# Designing a minibinder for a MarR family transcriptional regulator

The target is a MarR family transcriptional regulator from Bacillaceae.

Target sequence: MKIELGITYPQYLVLLVLWEKEKISVKGLGEELYLDSGTLTPVLKRLEERGLIIRERSKEDERSVIITLTTEGNEFKEKVTLIPNAVFDKTGCNEEEIQSYNKSIRNLLNMLTSEQ

Starting binder: HNFFAFYFLPFFGLPASTNKDISKVLNSELAKKARKELKKIFKKMLKNFSEEEADEIIEEMLDWMEESLNQ

A model of the two together, with the target as the first chain:
Amino acid sequence: MKIELGITYPQYLVLLVLWEKEKISVKGLGEELYLDSGTLTPVLKRLEERGLIIRERSKEDERSVIITLTTEGNEFKEKVTLIPNAVFDKTGCNEEEIQSYNKSIRNLLNMLTSEQ
Amino acid sequence: HNFFAFYFLPFFGLPASTNKDISKVLNSELAKKARKELKKIFKKMLKNFSEEEADEIIEEMLDWMEESLNQ
């Protein structure tokens, strides 16, 4: 079964950061996502064209571009969390099992990053 | 198989914070080790799928994430 959200994975990652932070500079976004400006600029342009974000020059630093969510960008979070897909139903995972797997993933990520 | 909705929610209803943290590790020097370990967890989540179906789903998901990060 195919459900299209109309976004690419890099666009999804940008929205994830913005749903958490509400606004961020382009430089800060690149640091959070480990993406260079060459990859980010087209992604941000497409999100802006869709009306999900706004790009504005910072009043505090004219060289900095600030990214913020629009109302539609905030509401898009609701669409992403609605999962009408047969794959998810077939997993048979209940909420407790999903929480347990999430905990395992978070522990793994913490362990990997602490080894530096 | 067409799992496009699956690609936009790659971690089976995991919280947004977890998705972001996975992306940070997969876009770091730890990506190779992280990919290997994450596959183990995802296989457990796909326990109702055959091993062949689960492997296919996981590889397509991870390929989408790696391909997108290189663009």

All structures and binding outcomes here are computer predictions, not measurements.

## Step 1: Thr18Asp/Lys44Phe

Problem: Binder Thr18, in helix 2, hydrogen-bonds to target Asn102 and touches Ile105; binder Lys44, in helix 3, lies against target Tyr101. Does Thr18Asp/Lys44Phe gain or lose predicted affinity compared with the starting design, our baseline?

Solution: It loses a great deal, so the baseline stays. The model cannot place the variant reliably. Aspartate may sit poorly beside nonpolar target Ile105, but either substitution could be responsible.

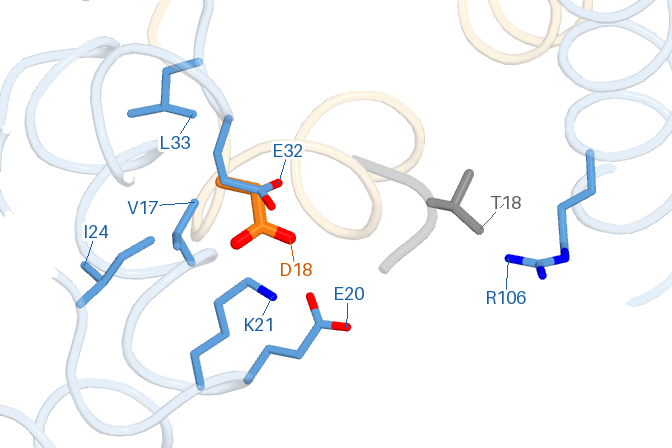
Thr18Asp overlaid on the baseline pose, with the old side chain gray, the new one orange and target residues, including Glu20, Glu32 and Arg106, blue. Throughout, dashed lines are the polar contacts of just the one model drawn; the text counts only contacts that most of the models share.

## Step 2: Phe6Pro/Pro10Ser/Lys20Ala

Problem: In binder helix 1, Phe6 has no stable partner and Pro10 grazes target Tyr12. In helix 2, Lys20 grazes target Glu32. Can you tell me whether Phe6Pro/Pro10Ser/Lys20Ala improves or worsens predicted binding?

Solution: It improves it and becomes the baseline. Pro6 meets target Leu5, Ser10 hydrogen-bonds to target Tyr12, and Ala20 nestles against target Leu33 and Tyr34. The binder shifts, bringing its Tyr7 onto target Ile3, Leu5 and Val80 while Thr18 loses its partners. Removing proline from mid-helix and shortening residue 20 may allow a closer fit.

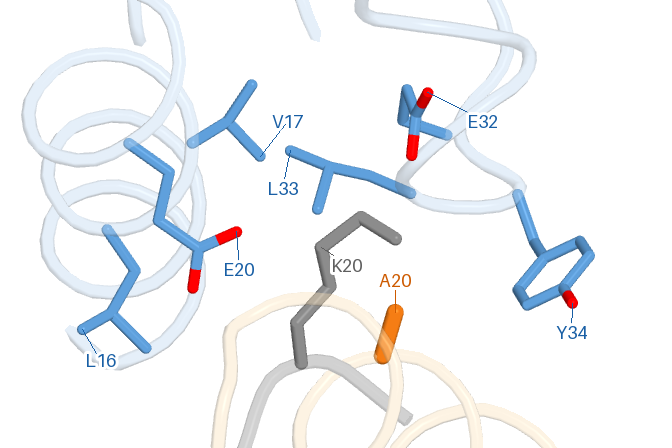
Lys20Ala with target Glu32, Leu33 and Tyr34.

## Step 3: Lys24Ala/Ile41Val/Leu46Glu

Problem: Binder Lys24, in helix 2, rests on target Tyr34. In helix 3, Ile41 contacts target Ser104, Ile105 and Leu108, while Leu46 brushes target Thr91. May I ask whether Lys24Ala/Ile41Val/Leu46Glu is bad news for predicted binding?

Solution: Yes, very bad news, and the baseline stands. No dependable complex emerges. All three substitutions remove nonpolar surface, which plausibly weakens packing.

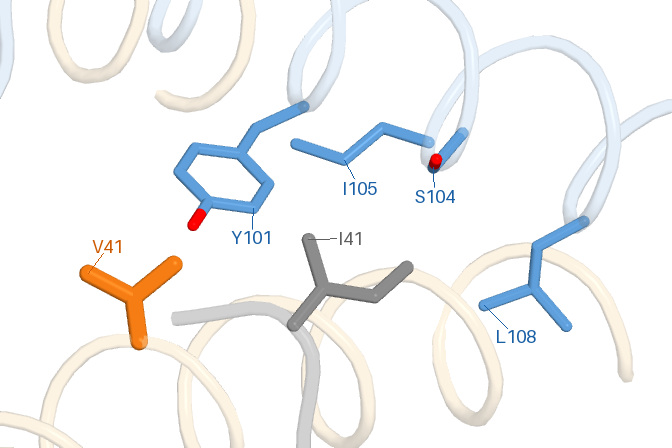
Ile41Val overlaid on the baseline pose, with target Tyr101, Ser104, Ile105 and Leu108.

## Step 4: Asn2Met/Tyr7Phe/Met65Ala

Problem: Near the binder's N-terminus, Asn2 skims target Ile3, and Tyr7 contacts target Ile3, Leu5, Val80 and Ile83. Met65, in helix 4, touches target Tyr9. Explain whether Asn2Met/Tyr7Phe/Met65Ala gains or loses predicted affinity.

Solution: It loses affinity and is dropped. Ala65 still reaches target Tyr9, but Met2 and Phe7 have no lasting partners. The binder moves and its Pro6, Leu9 and Ser10 lose contacts, suggesting that helix 1 is less well seated.

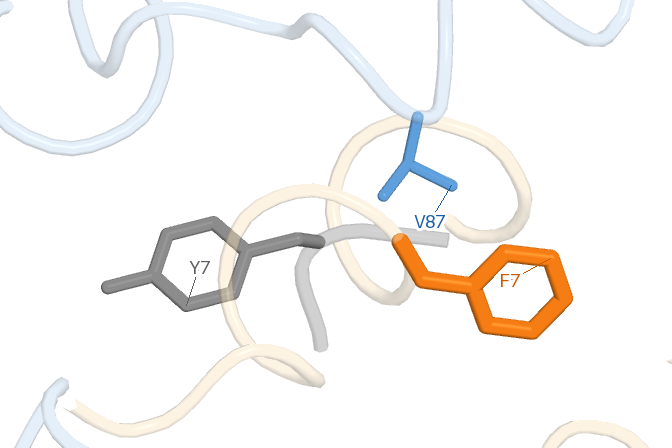
Tyr7Phe with target Val87, the earlier binder overlaid on the new pose.

## Step 5: Ser23Phe/Leu30Trp

Problem: Binder Ser23, in helix 2, lightly touches target Tyr9 and Leu13; Leu30, in helix 3, leans on target Leu112. Does Ser23Phe/Leu30Trp improve or worsen predicted binding?

Solution: Neither; it looks neutral and is not kept. Phe23 covers target Tyr9, Pro10 and Leu13. Trp30 contacts target Leu112 and Thr113 and hydrogen-bonds to the former's backbone. Both rings find room, but helix 1 trades some contacts for others, perhaps offsetting any benefit.

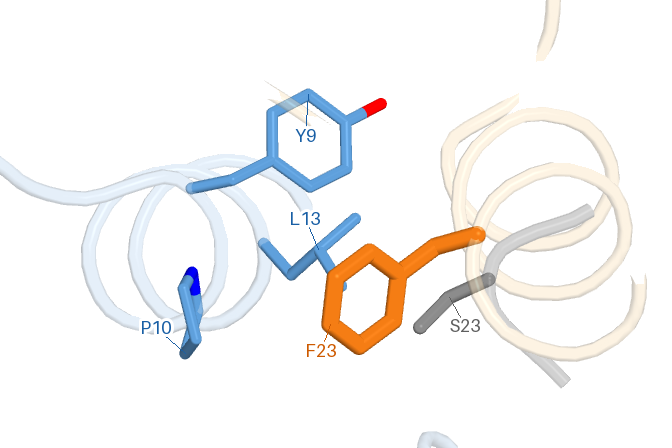
Ser23Phe with target Tyr9, Pro10 and Leu13.

## Step 6: Tyr7Val/Asn48Arg

Problem: Binder Tyr7 occupies the nonpolar patch around target Leu5 and Val80. Asn48, in the loop after helix 3, hydrogen-bonds to the backbone of target Lys90 and touches Thr91. Is Tyr7Val/Asn48Arg bad news for predicted binding?

Solution: No, neither good nor bad, so the baseline remains. Val7 finds target Phe88, and Arg48 lies along target Lys90, Thr91 and Gly92. The salt bridge from binder Glu53 to target Lys90 disappears. New packing may offset the losses; tyrosine at position 7 appears replaceable.

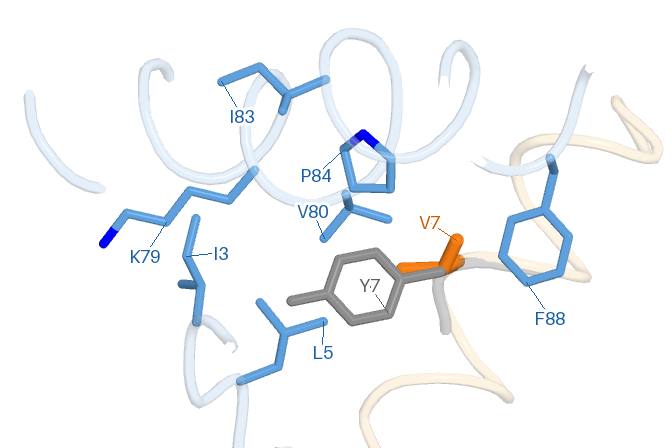
Tyr7Val with target Leu5, Val80, Ile83 and Phe88.

## Step 7: Met45Ile/Leu46Tyr

Problem: In binder helix 3, Met45 rests against target Tyr101, and Leu46 just reaches target Thr91. Explain whether Met45Ile/Leu46Tyr gains or loses predicted affinity.

Solution: It loses affinity and is set aside. Ile45 keeps the contact with target Tyr101, while Tyr46 finds no consistent partner. The binder repositions and helix 1 sheds contacts, possibly because the branched isoleucine or larger tyrosine disturbs packing between its helices.

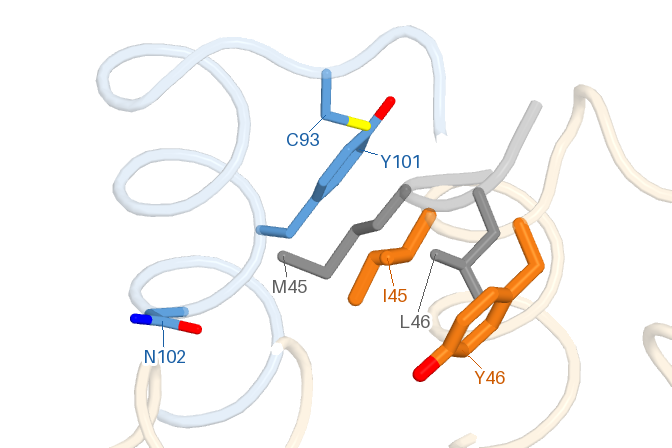
Met45Ile/Leu46Tyr with target Cys93, Tyr101 and Asn102.

## Step 8: Lys47Arg/Trp64Arg

Problem: Binder loop residue Lys47 forms a salt bridge with target Glu97. Trp64, in helix 4, spans target Ile7, Thr8, Tyr9 and Tyr12, hydrogen-bonding to the Ile7 backbone. Can you tell me whether Lys47Arg/Trp64Arg improves or worsens predicted binding?

Solution: It worsens it, leaving the baseline unchanged. Arg47 keeps the bridge and adds a hydrogen bond to target Tyr101, but Arg64 only grazes target Tyr9. Arginine may suit position 64 poorly, though this pair cannot show that tryptophan is required.

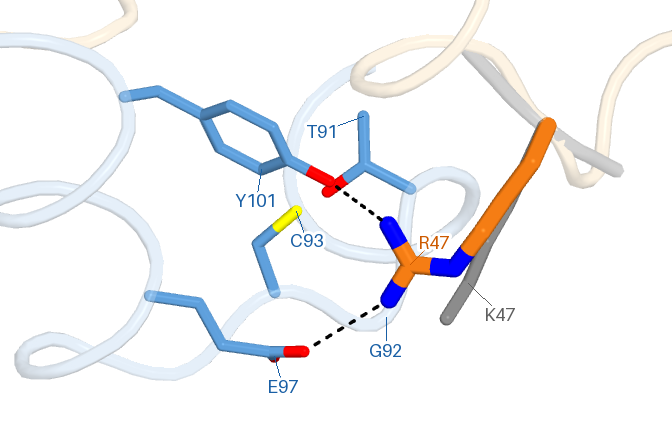
Lys47Arg with target Glu97 and Tyr101.

## Step 9: Phe11Tyr/Ser68Gly

Problem: Binder Phe11, in helix 1, sits among target Phe88, Thr91 and Ile98. Ser68, in helix 4, contacts target Thr8, Tyr9 and Pro10, hydrogen-bonding to the Tyr9 backbone. May I ask whether Phe11Tyr/Ser68Gly is bad news for predicted binding?

Solution: No, it's good news, and this becomes the baseline. Tyr11 still contacts target Thr91 and Ile98 and now hydrogen-bonds to Thr91, while Gly68 retains only faint contact. Binder Gly13 gains a backbone hydrogen bond to target Asn102. Tyrosine plausibly suits a greasy site with a polar edge, although its effect is not isolated.

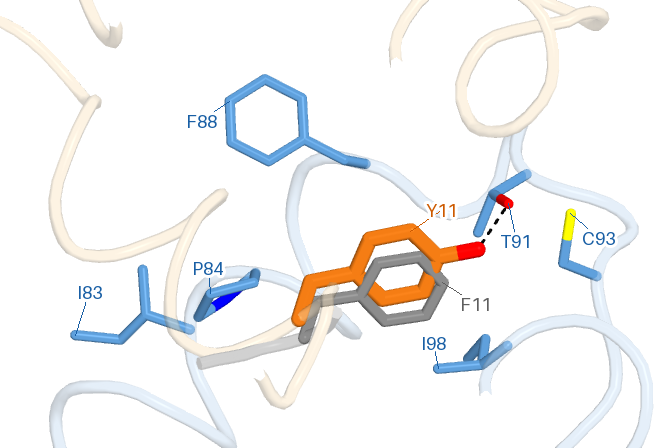
Phe11Tyr with target Phe88, Thr91 and Ile98.

## Step 10: Phe8Tyr/Phe42Val

Problem: Binder Phe8, in helix 1, meets target Phe88; Phe42, in helix 3, meets target Ile105. Does Phe8Tyr/Phe42Val gain or lose predicted affinity?

Solution: It loses heavily and is discarded. The model finds no convincing arrangement. Valine may leave a cavity where the ring was, or the added hydroxyl at position 8 may lack a partner.

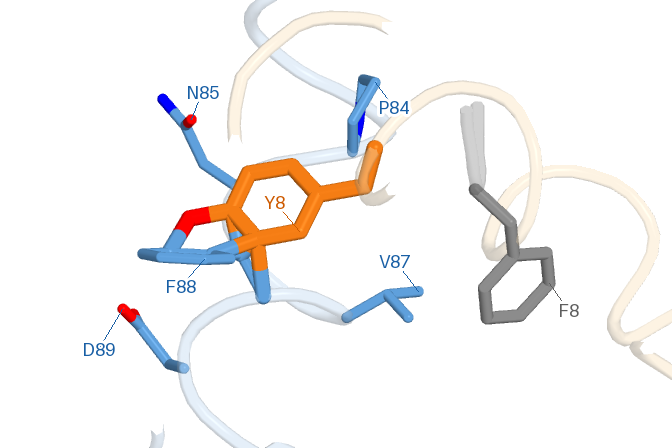
Phe8Tyr with target Pro84, Val87 and Phe88.

## Step 11: Ile41Tyr/Gln71Tyr

Problem: Binder Ile41 fits among target Tyr101, Ser104, Ile105 and Leu108, while the C-terminal Gln71 has no regular partner. Does Ile41Tyr/Gln71Tyr improve or worsen predicted binding?

Solution: It worsens it sharply, and the baseline holds. The binder's placement becomes uncertain. Tyrosine may crowd position 41; together with step 3, this suggests a site sensitive to size, though neither step changes it alone.

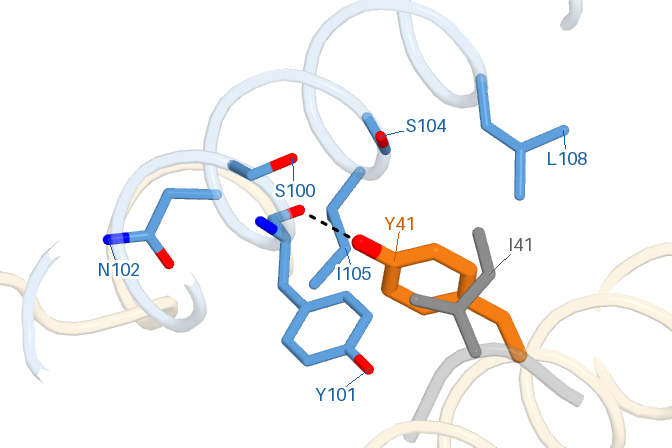
Ile41Tyr with target Tyr101, Ser104, Ile105 and Leu108.

## Step 12: Leu14Glu/Ile22Leu/Leu30Val

Problem: Binder Leu14, in the loop after helix 1, touches target Asn102. Ile22, in helix 2, contacts target Ile105 and Leu109, and Leu30 contacts target Leu112. Is Leu14Glu/Ile22Leu/Leu30Val bad news for predicted binding?

Solution: Yes, it's bad news, and it is not adopted. Val30 keeps target Leu112, but Leu22 retains only target Leu109. Glu14 leaves target Asn102 and brushes target Glu20. Thinner packing and neighboring negative charges are both plausible costs.

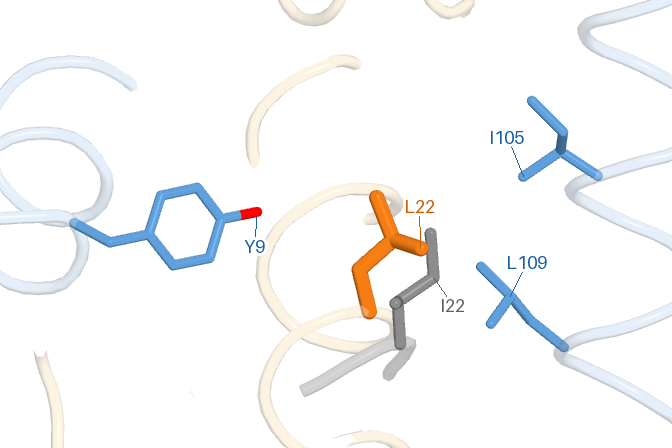
Ile22Leu with target Tyr9, Ile105 and Leu109.

## Step 13: Pro6Lys/Gly13Arg

Problem: Binder Pro6 rests on target Leu5, and the backbone of binder loop residue Gly13 hydrogen-bonds to target Asn102. Explain whether Pro6Lys/Gly13Arg gains or loses predicted affinity.

Solution: It loses affinity, so the baseline stays. Arg13 keeps the backbone bond and adds a salt bridge to target Glu95. However, Lys6 only skims target Gly6 and Ile7, and binder Tyr7 also leaves target Leu5. Looser packing there may outweigh the new bridge.

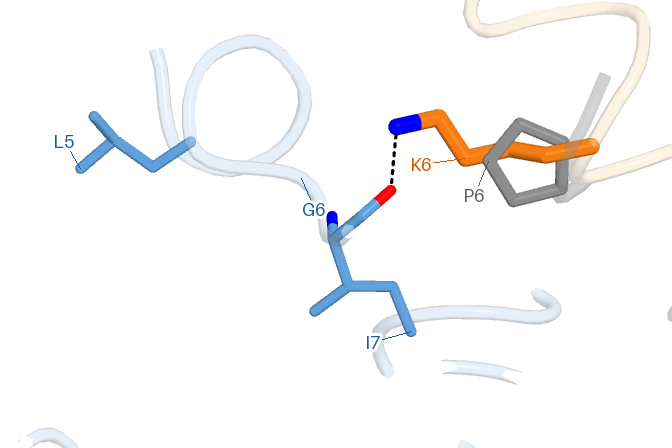
Pro6Lys with target Leu5, Gly6 and Ile7.

## Step 14: Gly13Gln/Asn19Val

Problem: Binder Gly13 offers only its backbone to target Asn102. Asn19, in helix 2, hydrogen-bonds to target Tyr9 and contacts Leu13 and Leu16. Can you tell me whether Gly13Gln/Asn19Val improves or worsens predicted binding?

Solution: It improves it and becomes the baseline. Gln13 keeps the backbone bond, touches target Ile98 and hydrogen-bonds to target Gln99. Val19 contacts the same three residues as asparagine, without hydrogen bonds, while binder Ser23 now bonds to target Tyr9. Valine probably suits these oily neighbors better, though glutamine may contribute too.

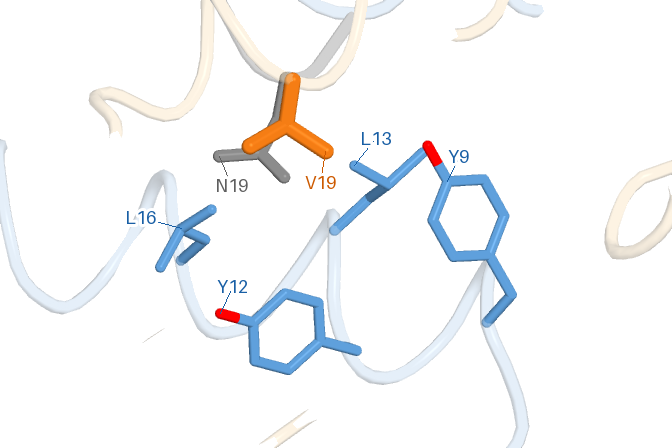
Asn19Val with target Tyr9, Leu13 and Leu16.

## Step 15: Leu9Ser/Leu14Glu/Ser23Asn

Problem: Binder Leu9, in helix 1, lies against target Tyr12. Leu14 lightly touches target Leu16, Asn102 and Ile105, and Ser23 hydrogen-bonds to target Tyr9. May I ask whether Leu9Ser/Leu14Glu/Ser23Asn is bad news for predicted binding?

Solution: Yes, very much so, and the baseline is retained. No trustworthy complex is predicted. Making both leucines polar is a likely cause; size alone at position 23 is less likely, since phenylalanine fits in step 5.

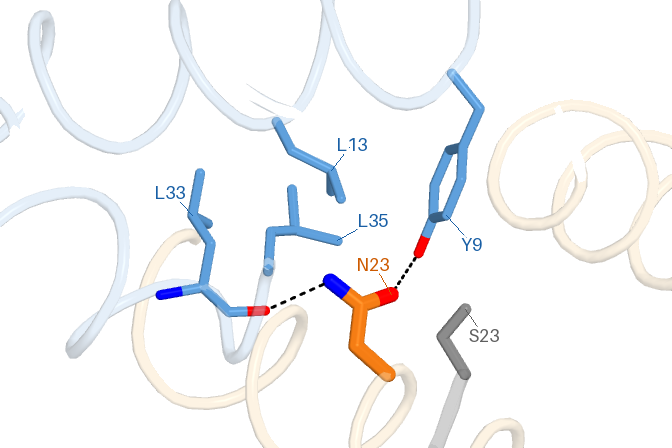
Ser23Asn with target Tyr9, Leu13, Leu33 and Leu35.

## Step 16: Phe12Leu/Glu52Lys/Trp64Glu

Problem: The backbone of binder Phe12, ending helix 1, hydrogen-bonds to target Asn102. In helix 4, Glu52 has no stable partner and Trp64 covers target Thr8, Tyr9 and Tyr12. Does Phe12Leu/Glu52Lys/Trp64Glu gain or lose predicted affinity?

Solution: It gains affinity and is kept. Leu12 preserves the bond, Lys52 stays unpartnered, and Glu64 touches only target Tyr9. Binder Phe3, Phe4 and Pro6 pick up target Glu4, Val87 and Met1, respectively, while other helix 1 contacts vanish. These contacts do not clearly explain the gain, but the tryptophan appears dispensable.

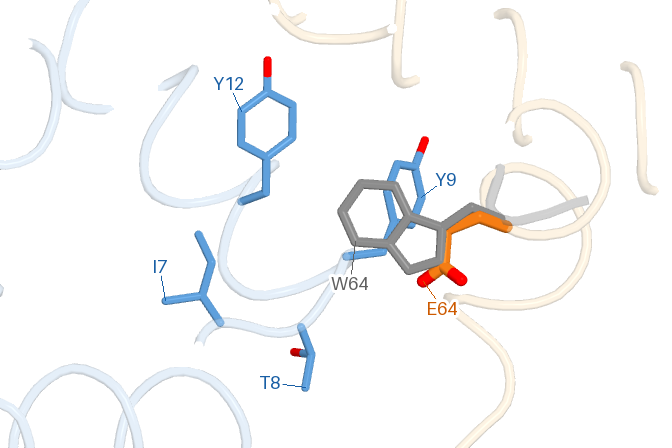
Trp64Glu with target Ile7, Thr8, Tyr9 and Tyr12.

## What this target wants from a binder

The best design combines steps 2, 9, 14 and 16. It is predicted to bind far better than the starting binder, with a confidently modelled interface.

Final binder: HNFFAPYFLSYLQLPASTVADISKVLNSELAKKARKELKKIFKKMLKNFSEKEADEIIEEMLDEMEEGLNQ

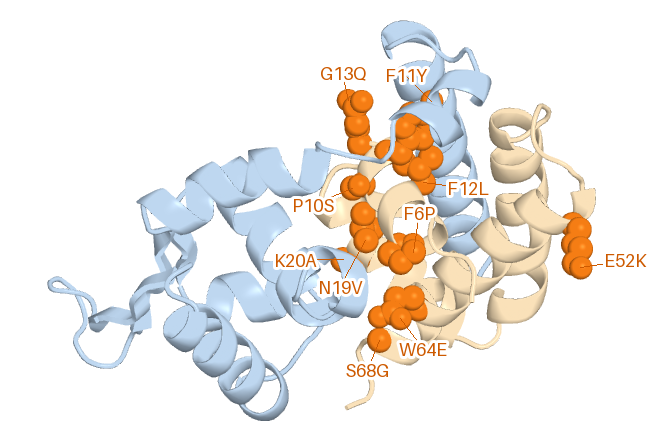
The final complex, with the target pale blue, the binder pale orange and side chains that differ from the start as orange spheres.

The predictions favor broad nonpolar coverage, although no substitution is tested alone. Binder Phe4, Phe8, Tyr11 and Phe49 gather around target Phe88. Medium or large hydrophobic side chains at binder positions 22, 30, 38, 41, 42 and 45 line the target helix from Tyr101 to Leu112. Compact Val19 suits target Tyr9, Leu13 and Leu16, and small Ala20 suits target Leu33 and Tyr34.

The favored design secures this packing with polar contacts: binder Tyr11 to target Thr91, Ser23 to target Tyr9, and the backbones of residues 12 and 13 to target Asn102. Binder Asp21 and Lys33 form salt bridges with target Arg106 and Glu115, respectively.

The predictions caution against resizing binder Ile41, shrinking Phe42, replacing Pro6 with lysine, or putting polar or acidic side chains at positions 9, 14 and 46. Binder positions 7, 23, 30 and 64 accept some quite different side chains, and an extra hydrogen bond or salt bridge does not guarantee better predicted binding.